The target is a DUF4488 domain-containing protein from Flavobacteriales.

Target sequence: MKKTIYFFTILLITLSSCSSDNDSSLNSKILINPPNWIQGKWLLEGGSAVGESGWSFTNNDFIIILANTEMSQRELFESLLNNGGEVSTSDVSTENSYSVTLNSPQGITVIYSFTKVSNTKITWDRISNSIYNKQ

Starting binder sequence: DKEKLYKYIKKLQKIAKKARKLYKKLKKSEGDDSSESKKKKIEEIMAKLTLADEFLKILSSLN

Here is the predicted structure of the unmutated complex.
Amino acid sequence: MKKTIYFFTILLITLSSCSSDNDSSLNSKILINPPNWIQGKWLLEGGSAVGESGWSFTNNDFIIILANTEMSQRELFESLLNNGGEVSTSDVSTENSYSVTLNSPQGITVIYSFTKVSNTKITWDRISNSIYNKQ
Amino acid sequence: DKEKLYKYIKKLQKIAKKARKLYKKLKKSEGDDSSESKKKKIEEIMAKLTLADEFLKILSSLN
């Protein structure tokens, strides 16, 4: 498993951009870059009777869907940063997984991890054997 | 730029309120013996509510 190397590399890049600027600062604070295979809308299997719940991903955003309502995570983090929050985000992707990590100034760490099941199904790893169907 | 922050706080509060209503509906529907599919839906709603509450704490601490 090589995901630990990606986390270490992302951290080193962030530290390096403090003094030597190579134009990586545009994305250094909010790293949300979903891979092509997860882009789209994914709804919890069998959940339509009680409202939509799931996830939506774009090339630069990750969106939580709950109770027919969408919550952009890029908008949340931009709002936190613009109001003095020292938050950071990072993401890691492979051909079969995608993970976003959120760090807050009070030491709270939130991790969203997804696993590809097929071209039309993903799992949210926090809920064992959960299935979200691509729309 | 605190107005955008407050709008996001309001949105999270609305979503949490809607999700609690869905939780009550799921708990009440299809009787007392939960299927595994229904348990996973309830667990998913509760996990997302926990995330919303954590973000509300963070956003409120910036005031």
């Amino acid at each position: 498993m090589k995901k630990t190397i990606y986390f270490f590399t992302i951290l080193l890049i962030t530290l390096s951009s403090c003094s030597s600027d190579n134009d990586s600062s545009l994305n250094s604070k909010i790293l949300i870059n979903p891979p092509n295979w997860i882009q789209g809308k994914w709804l919890l299997e069998g959940g339509s009777a009680v409202g939509e719940s799931g996830w939506s991903f774009t090339n630069n955003d990750f969106i939580i869907i709950l109770a027919n309502t969408e919550m952009s995570q890029r908008e949340l983090f931009e709002s936190l940063l613009n109001n003095g929050g020292e938050v950071s985000t990072s993401d890691v992707s492979t051909e079969n997984s995608y993970s976003v990590t959120l760090n807050s100034p009070q030491g709270i760490t939130v991790i969203y991890s997804f696993t590809k099941v097929s071209n039309t199904k993903i799992t949210w790893d926090r809920i064992s054997n959960s299935i979200y169907n691509k729309q | 730029d605190k107005e955008k922050l407050y709008k996001y706080i309001k949105k999270l509060q609305k979503i949490a309120k809607k999700a609690r209503k869905l939780y009550k509906k799921l708990k009440k529907s299809e009787g007392d013996d939960s299927s595994e599919s229904k348990k996973k839906k309830i667990e998913e709603i509760m996990a997302k509510l926990t995330l919303a509450d954590e973000f509300l704490k963070i956003l409120s601490s910036l005031n």

Every structure and outcome described here came from a model's prediction, not from an experiment.

## L62D

The first mutant, L62D, ranked lower than the starting design, which remained the running best. Leu62, on the binder's second helix, had rested against target Leu80 and Gly85. With aspartate, the model could not place the binder reliably, perhaps because a charge was costly against that nonpolar patch.

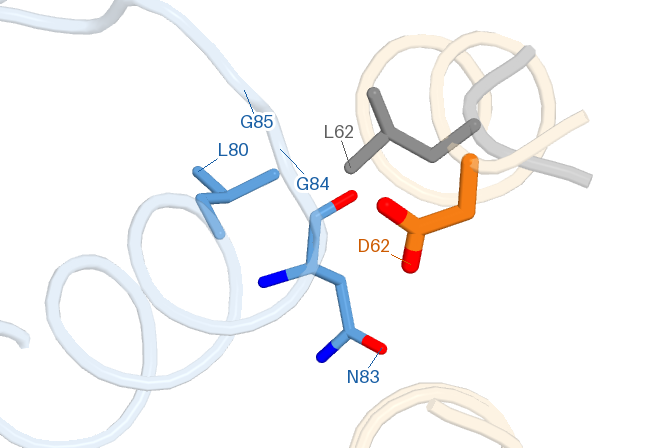
L62D is overlaid on the earlier pose near target Leu80 and Gly85, with the old side chain gray, the new one orange and target residues blue. Throughout, dashed lines are the polar contacts of just the one model drawn; some don't hold up in repeat predictions, and the text doesn't count them.

## K40I

K40I, on the second helix, was predicted to bind far more tightly and became the running best. Lysine had touched target Asn129 and hydrogen-bonded to the backbone of Ser128. Isoleucine gave up that bond and lay against Asn129 and Ser130. A compact nonpolar group may have covered this loop better than a flexible, charged one.

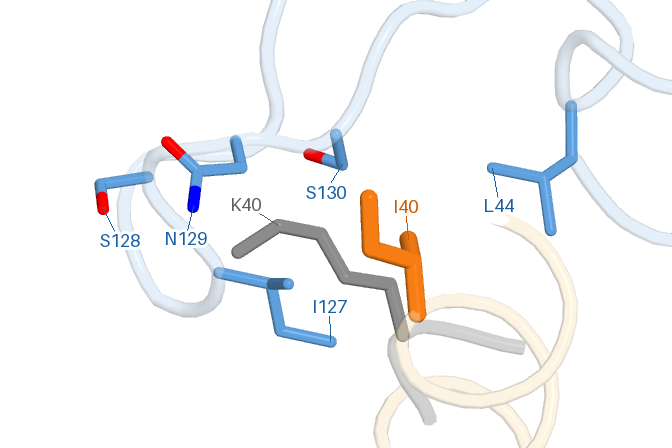
K40I is shown beside target Ser128, Asn129 and Ser130.

## A52F

A52F ranked about level with the running best and was not kept. Alanine, midway along the second helix, had no consistent partner, whereas phenylalanine reached target Ile64 and Leu66. Binder Leu59 and Leu62 lost contacts with target Leu76 and Leu80, respectively, so gains and losses may have cancelled.

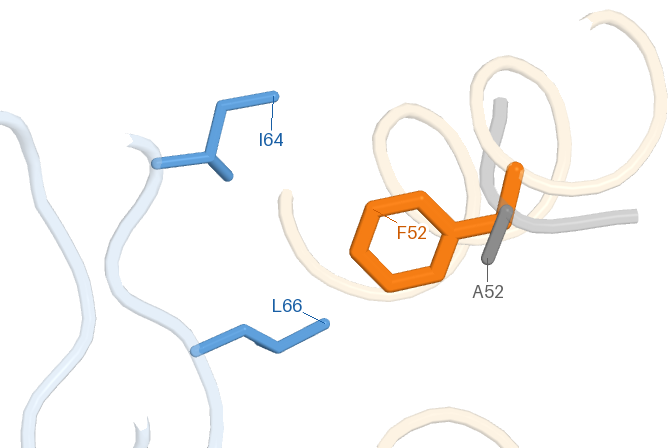
A52F is shown with target Ile64 and Leu66.

## K4H/K18S/I40D

K4H/K18S/I40D was expected to be a much weaker binder and was discarded. On the first helix, Lys4 had grazed target Ser79, and Lys18 had hydrogen-bonded to the backbone of target Ala67. Binder Ile40 had covered target Asn129 and Ser130. The mutant had no dependable pose. A charge replacing Ile40 was a plausible cause, but no substitution was tested separately.

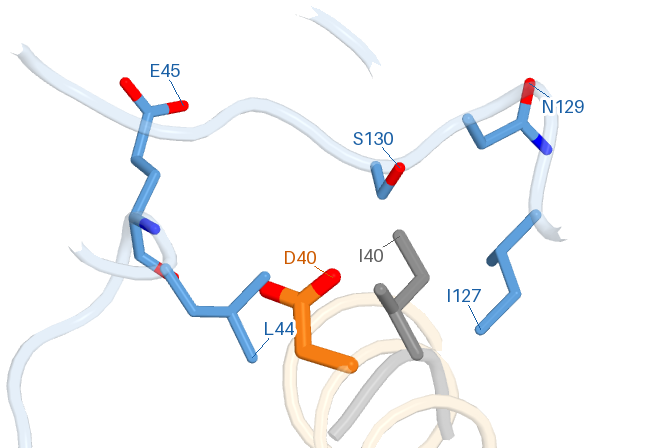
I40D is overlaid on the earlier pose near target Asn129 and Ser130.

## D1N/Y8W/K48M

D1N/Y8W/K48M ranked lower, leaving the running best unchanged. Binder residue 1 kept its backbone hydrogen bond to target Asn83. On the first helix, Trp8 touched target Met71 and Leu76 but lacked tyrosine's bond to the Ser72 backbone.

On the second helix, Lys48 had hydrogen-bonded to target Ser53 and the backbones of Gly54 and Ile65. Methionine, which has no amino group to donate such bonds, merely touched Val50 and Leu66. The lost bonds probably mattered, though the substitutions' effects could not be separated.

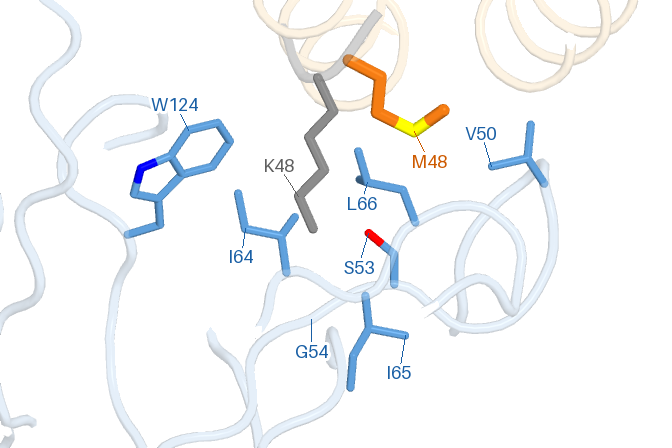
K48M is shown with target Val50, Ser53, Gly54, Ile65 and Leu66.

## L62H

With L62H, the design was predicted to bind more weakly, and leucine stayed. Histidine still met target Leu80 but lost Gly85, while binder Glu36 gained a hydrogen bond to target Asn129. The polar ring may have covered the Leu80 patch less well.

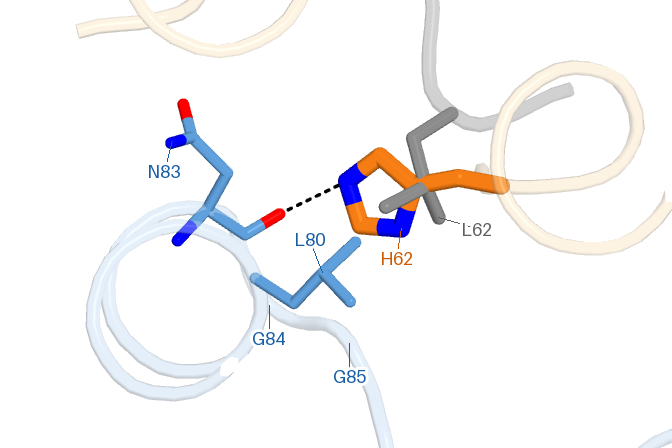
L62H is shown near target Leu80 and Gly85.

## L51M

L51M ranked far lower and was dropped. Leu51, in the middle of the second helix, had nestled against target Tyr112 and Trp124, and the mutant's placement was uncertain. Since methionine is also nonpolar, this aromatic surface may have required leucine's branched shape.

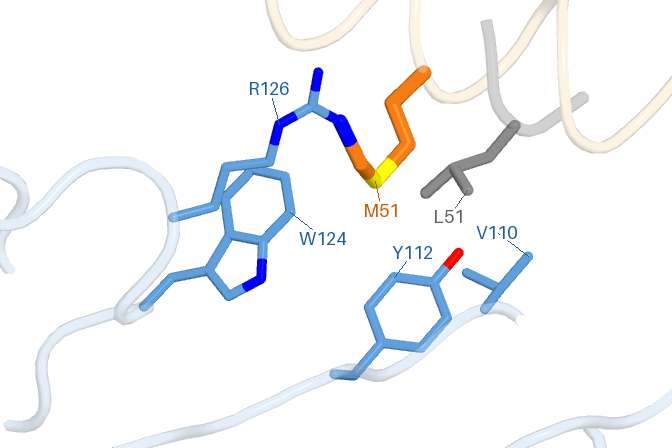
L51M is shown with target Tyr112 and Trp124.

## I58T

For I58T, the prediction was a much weaker binder, so Ile58 was retained. Late in the second helix, it had leaned on target Ser104 and Pro105. Threonine yielded no reliable pose. It is branched like isoleucine but smaller and more polar, suggesting that nonpolar bulk counted here.

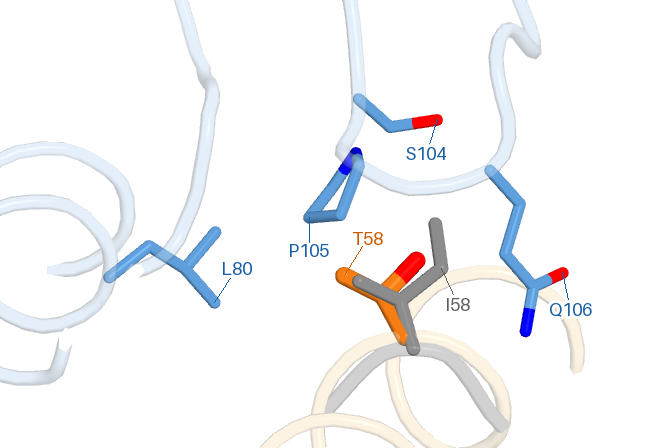
I58T is overlaid on the earlier pose beside target Ser104 and Pro105.

## I40Y/L59F/L62I

I40Y/L59F/L62I, all on the second helix, ranked lower and was set aside. Tyr40 kept isoleucine's partners, added target Leu44 and Ile127, and hydrogen-bonded to the Ile131 backbone. Ile62 still met target Leu80 and Gly85. Phe59, however, held no lasting contact where leucine had touched target Leu76 and Leu80. That loss may have outweighed the additions, although the blame could not be assigned to one substitution.

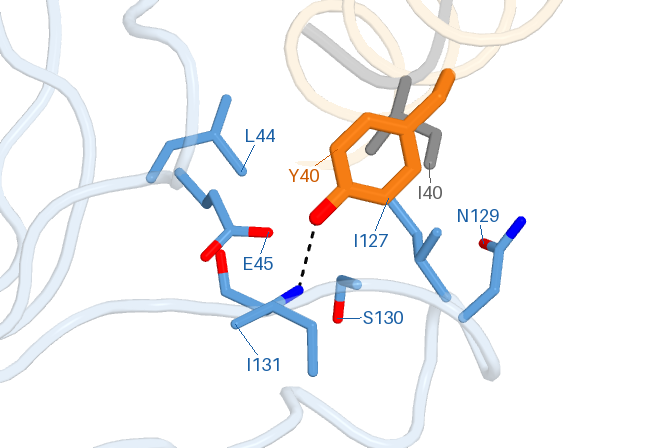
I40Y is shown with target Leu44, Ile127, Asn129, Ser130 and Ile131.

## L51Q

L51Q was predicted to bind far more weakly and was not adopted. Glutamine put a polar amide where leucine had met target Tyr112 and Trp124, and no trustworthy pose emerged. Together with methionine, this suggested that both shape and nonpolar character mattered.

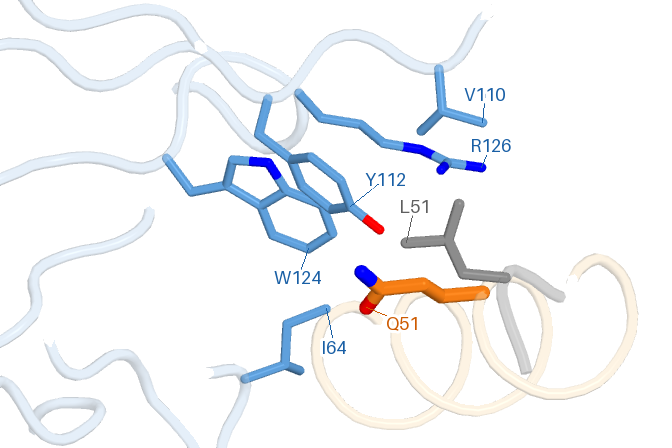
L51Q is overlaid on the earlier pose near target Tyr112 and Trp124.

## I15V

I15V ranked higher and joined K40I in the running best. From the first helix, valine touched the same target residues as isoleucine: Leu66, Thr69 and Met71. The contacts did not explain the gain, though the smaller side chain may have fitted more easily.

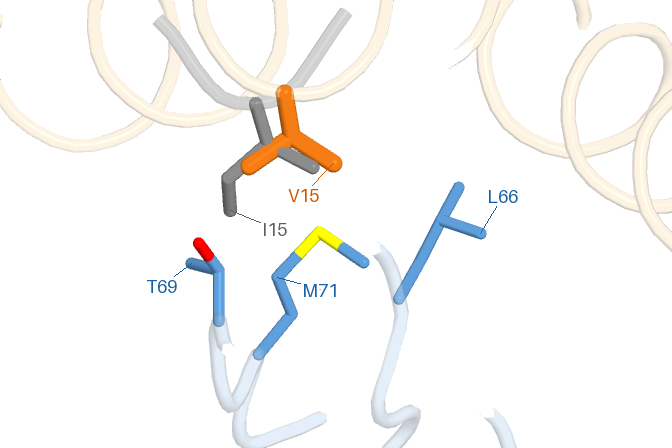
I15V is shown against target Leu66, Thr69 and Met71.

## L62Y

L62Y was expected to be a stronger binder and was carried forward. In the running best, Leu62 had only skimmed target Leu80 and Gly85. Tyrosine settled against both and extended to Pro105. Aromatic rings often pair well with proline, and this larger ring apparently spanned a patch that aspartate and histidine had suited poorly.

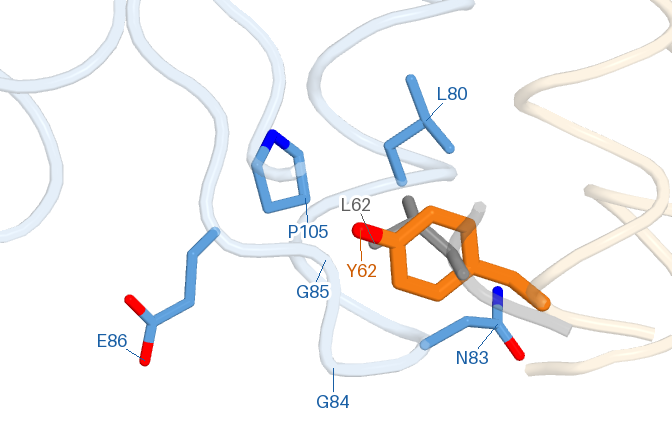
L62Y is shown with target Leu80, Gly85 and Pro105.

## F55A

F55A left the ranking essentially unchanged and was not taken up. Phe55, on the second helix, had contacted target Leu76, Phe77 and Val110, while alanine had no regular partner. Despite those contacts, the ring seemed to contribute little overall.

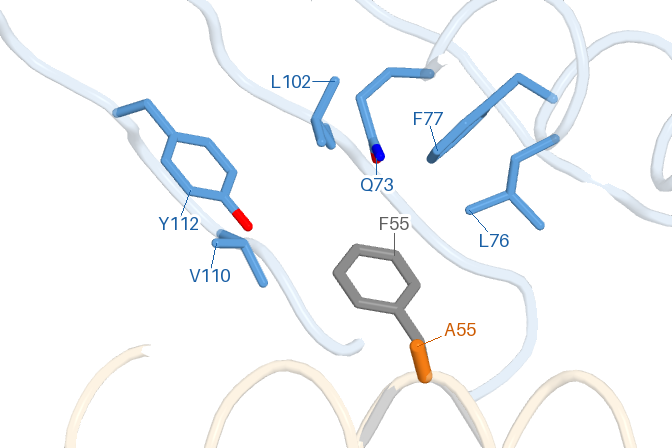
F55A is shown near target Leu76, Phe77 and Val110.

## K4P/E44D/A52F

K4P/E44D/A52F was predicted to bind more tightly and became the running best. Pro4, like lysine, only brushed target Ser79. On the second helix, the shorter Asp44 preserved glutamate's hydrogen bonds to target Ser53 and Tyr132 and its contact with Leu44, but lost Trp124 and Ile127.

Phe52 reached target Ile64, Leu66 and Met71, and binder Tyr8, Lys11 and Leu12 also gained contact with Met71. Closer packing around that methionine may have helped. Still, A52F alone had made no difference in an earlier background, so the credit belonged to the combination.

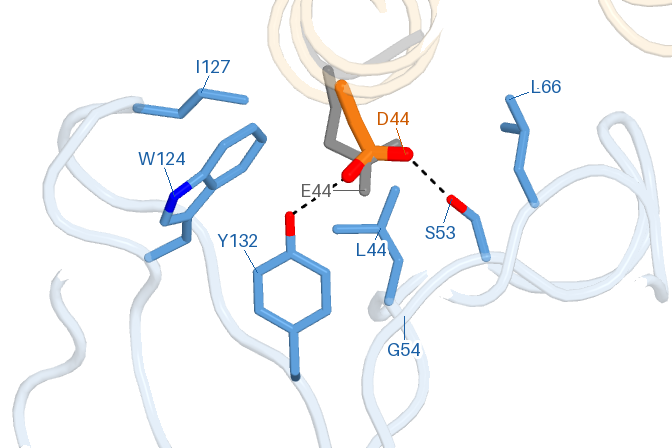
E44D is shown with target Leu44, Ser53, Trp124, Ile127 and Tyr132.

## A47Q

A47Q ranked lower, and alanine was kept. On the second helix, it had sat against target Trp124 and Arg126. Glutamine retained both, hydrogen-bonded to Arg126 and reached Ile127, but binder Ile58 and Tyr62 lost target Pro105. The longer side chain may have shifted the helix, trading a local gain for a distant loss.

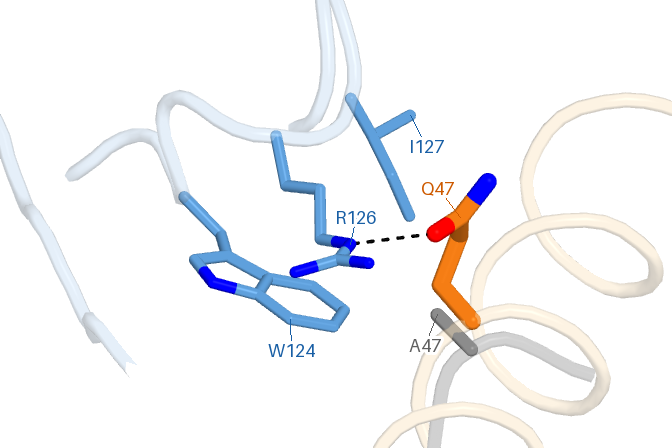
A47Q is shown with target Trp124, Arg126 and Ile127.

## F55L

F55L was expected to bind about as well as the running best, which stayed in place. Leucine touched target Leu76, as phenylalanine had, and contacts elsewhere came and went. Like alanine, it suggested that this position was tolerant.

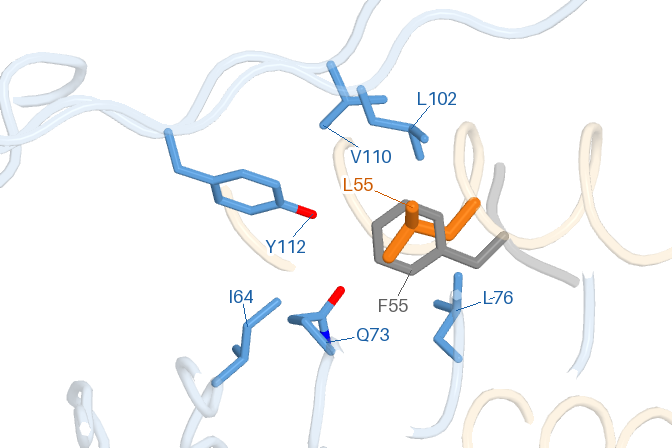
F55L is shown near target Leu76, Val110 and Tyr112.

## The final design

The best design overall carried K4P/I15V/K40I/E44D/A52F/L62Y. It ranked far higher than the start, with a confidently predicted interface.

Final binder sequence: DKEPLYKYIKKLQKVAKKARKLYKKLKKSEGDDSSESKKIKIEDIMAKLTLFDEFLKILSSYN

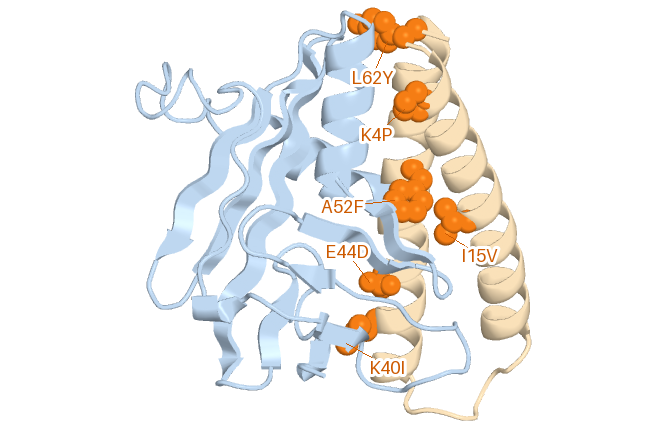
The final complex shows the target in pale blue, the binder in pale orange and the side chains changed from the start as orange spheres.

## What the target wanted

The predictions favored well-fitted nonpolar side chains along the binder's second helix: isoleucine at 40 against target Asn129 and Ser130, leucine at 51 against Tyr112 and Trp124, and isoleucine at 58 near Pro105. Tyrosine was preferred at 62, spanning target Leu80, Gly85 and Pro105, and a small alanine at 47, beside Trp124. On the first helix, valine at 15 suited target Leu66, Thr69 and Met71.

Binder Lys48 and an acidic residue at 44 supplied hydrogen bonds around target Ser53, while Tyr8 bonded to the Ser72 backbone. These looked worth keeping, as did Leu59 and Phe52, though the evidence for them came from combined substitutions. Position 55 tolerated smaller nonpolar residues.

The predictions argued against methionine or glutamine at binder position 51, threonine at 58, aspartate or histidine at 62, glutamine at 47 and a return to lysine at 40. Extra contacts alone did not ensure a higher rank, particularly when others were lost farther along the helix.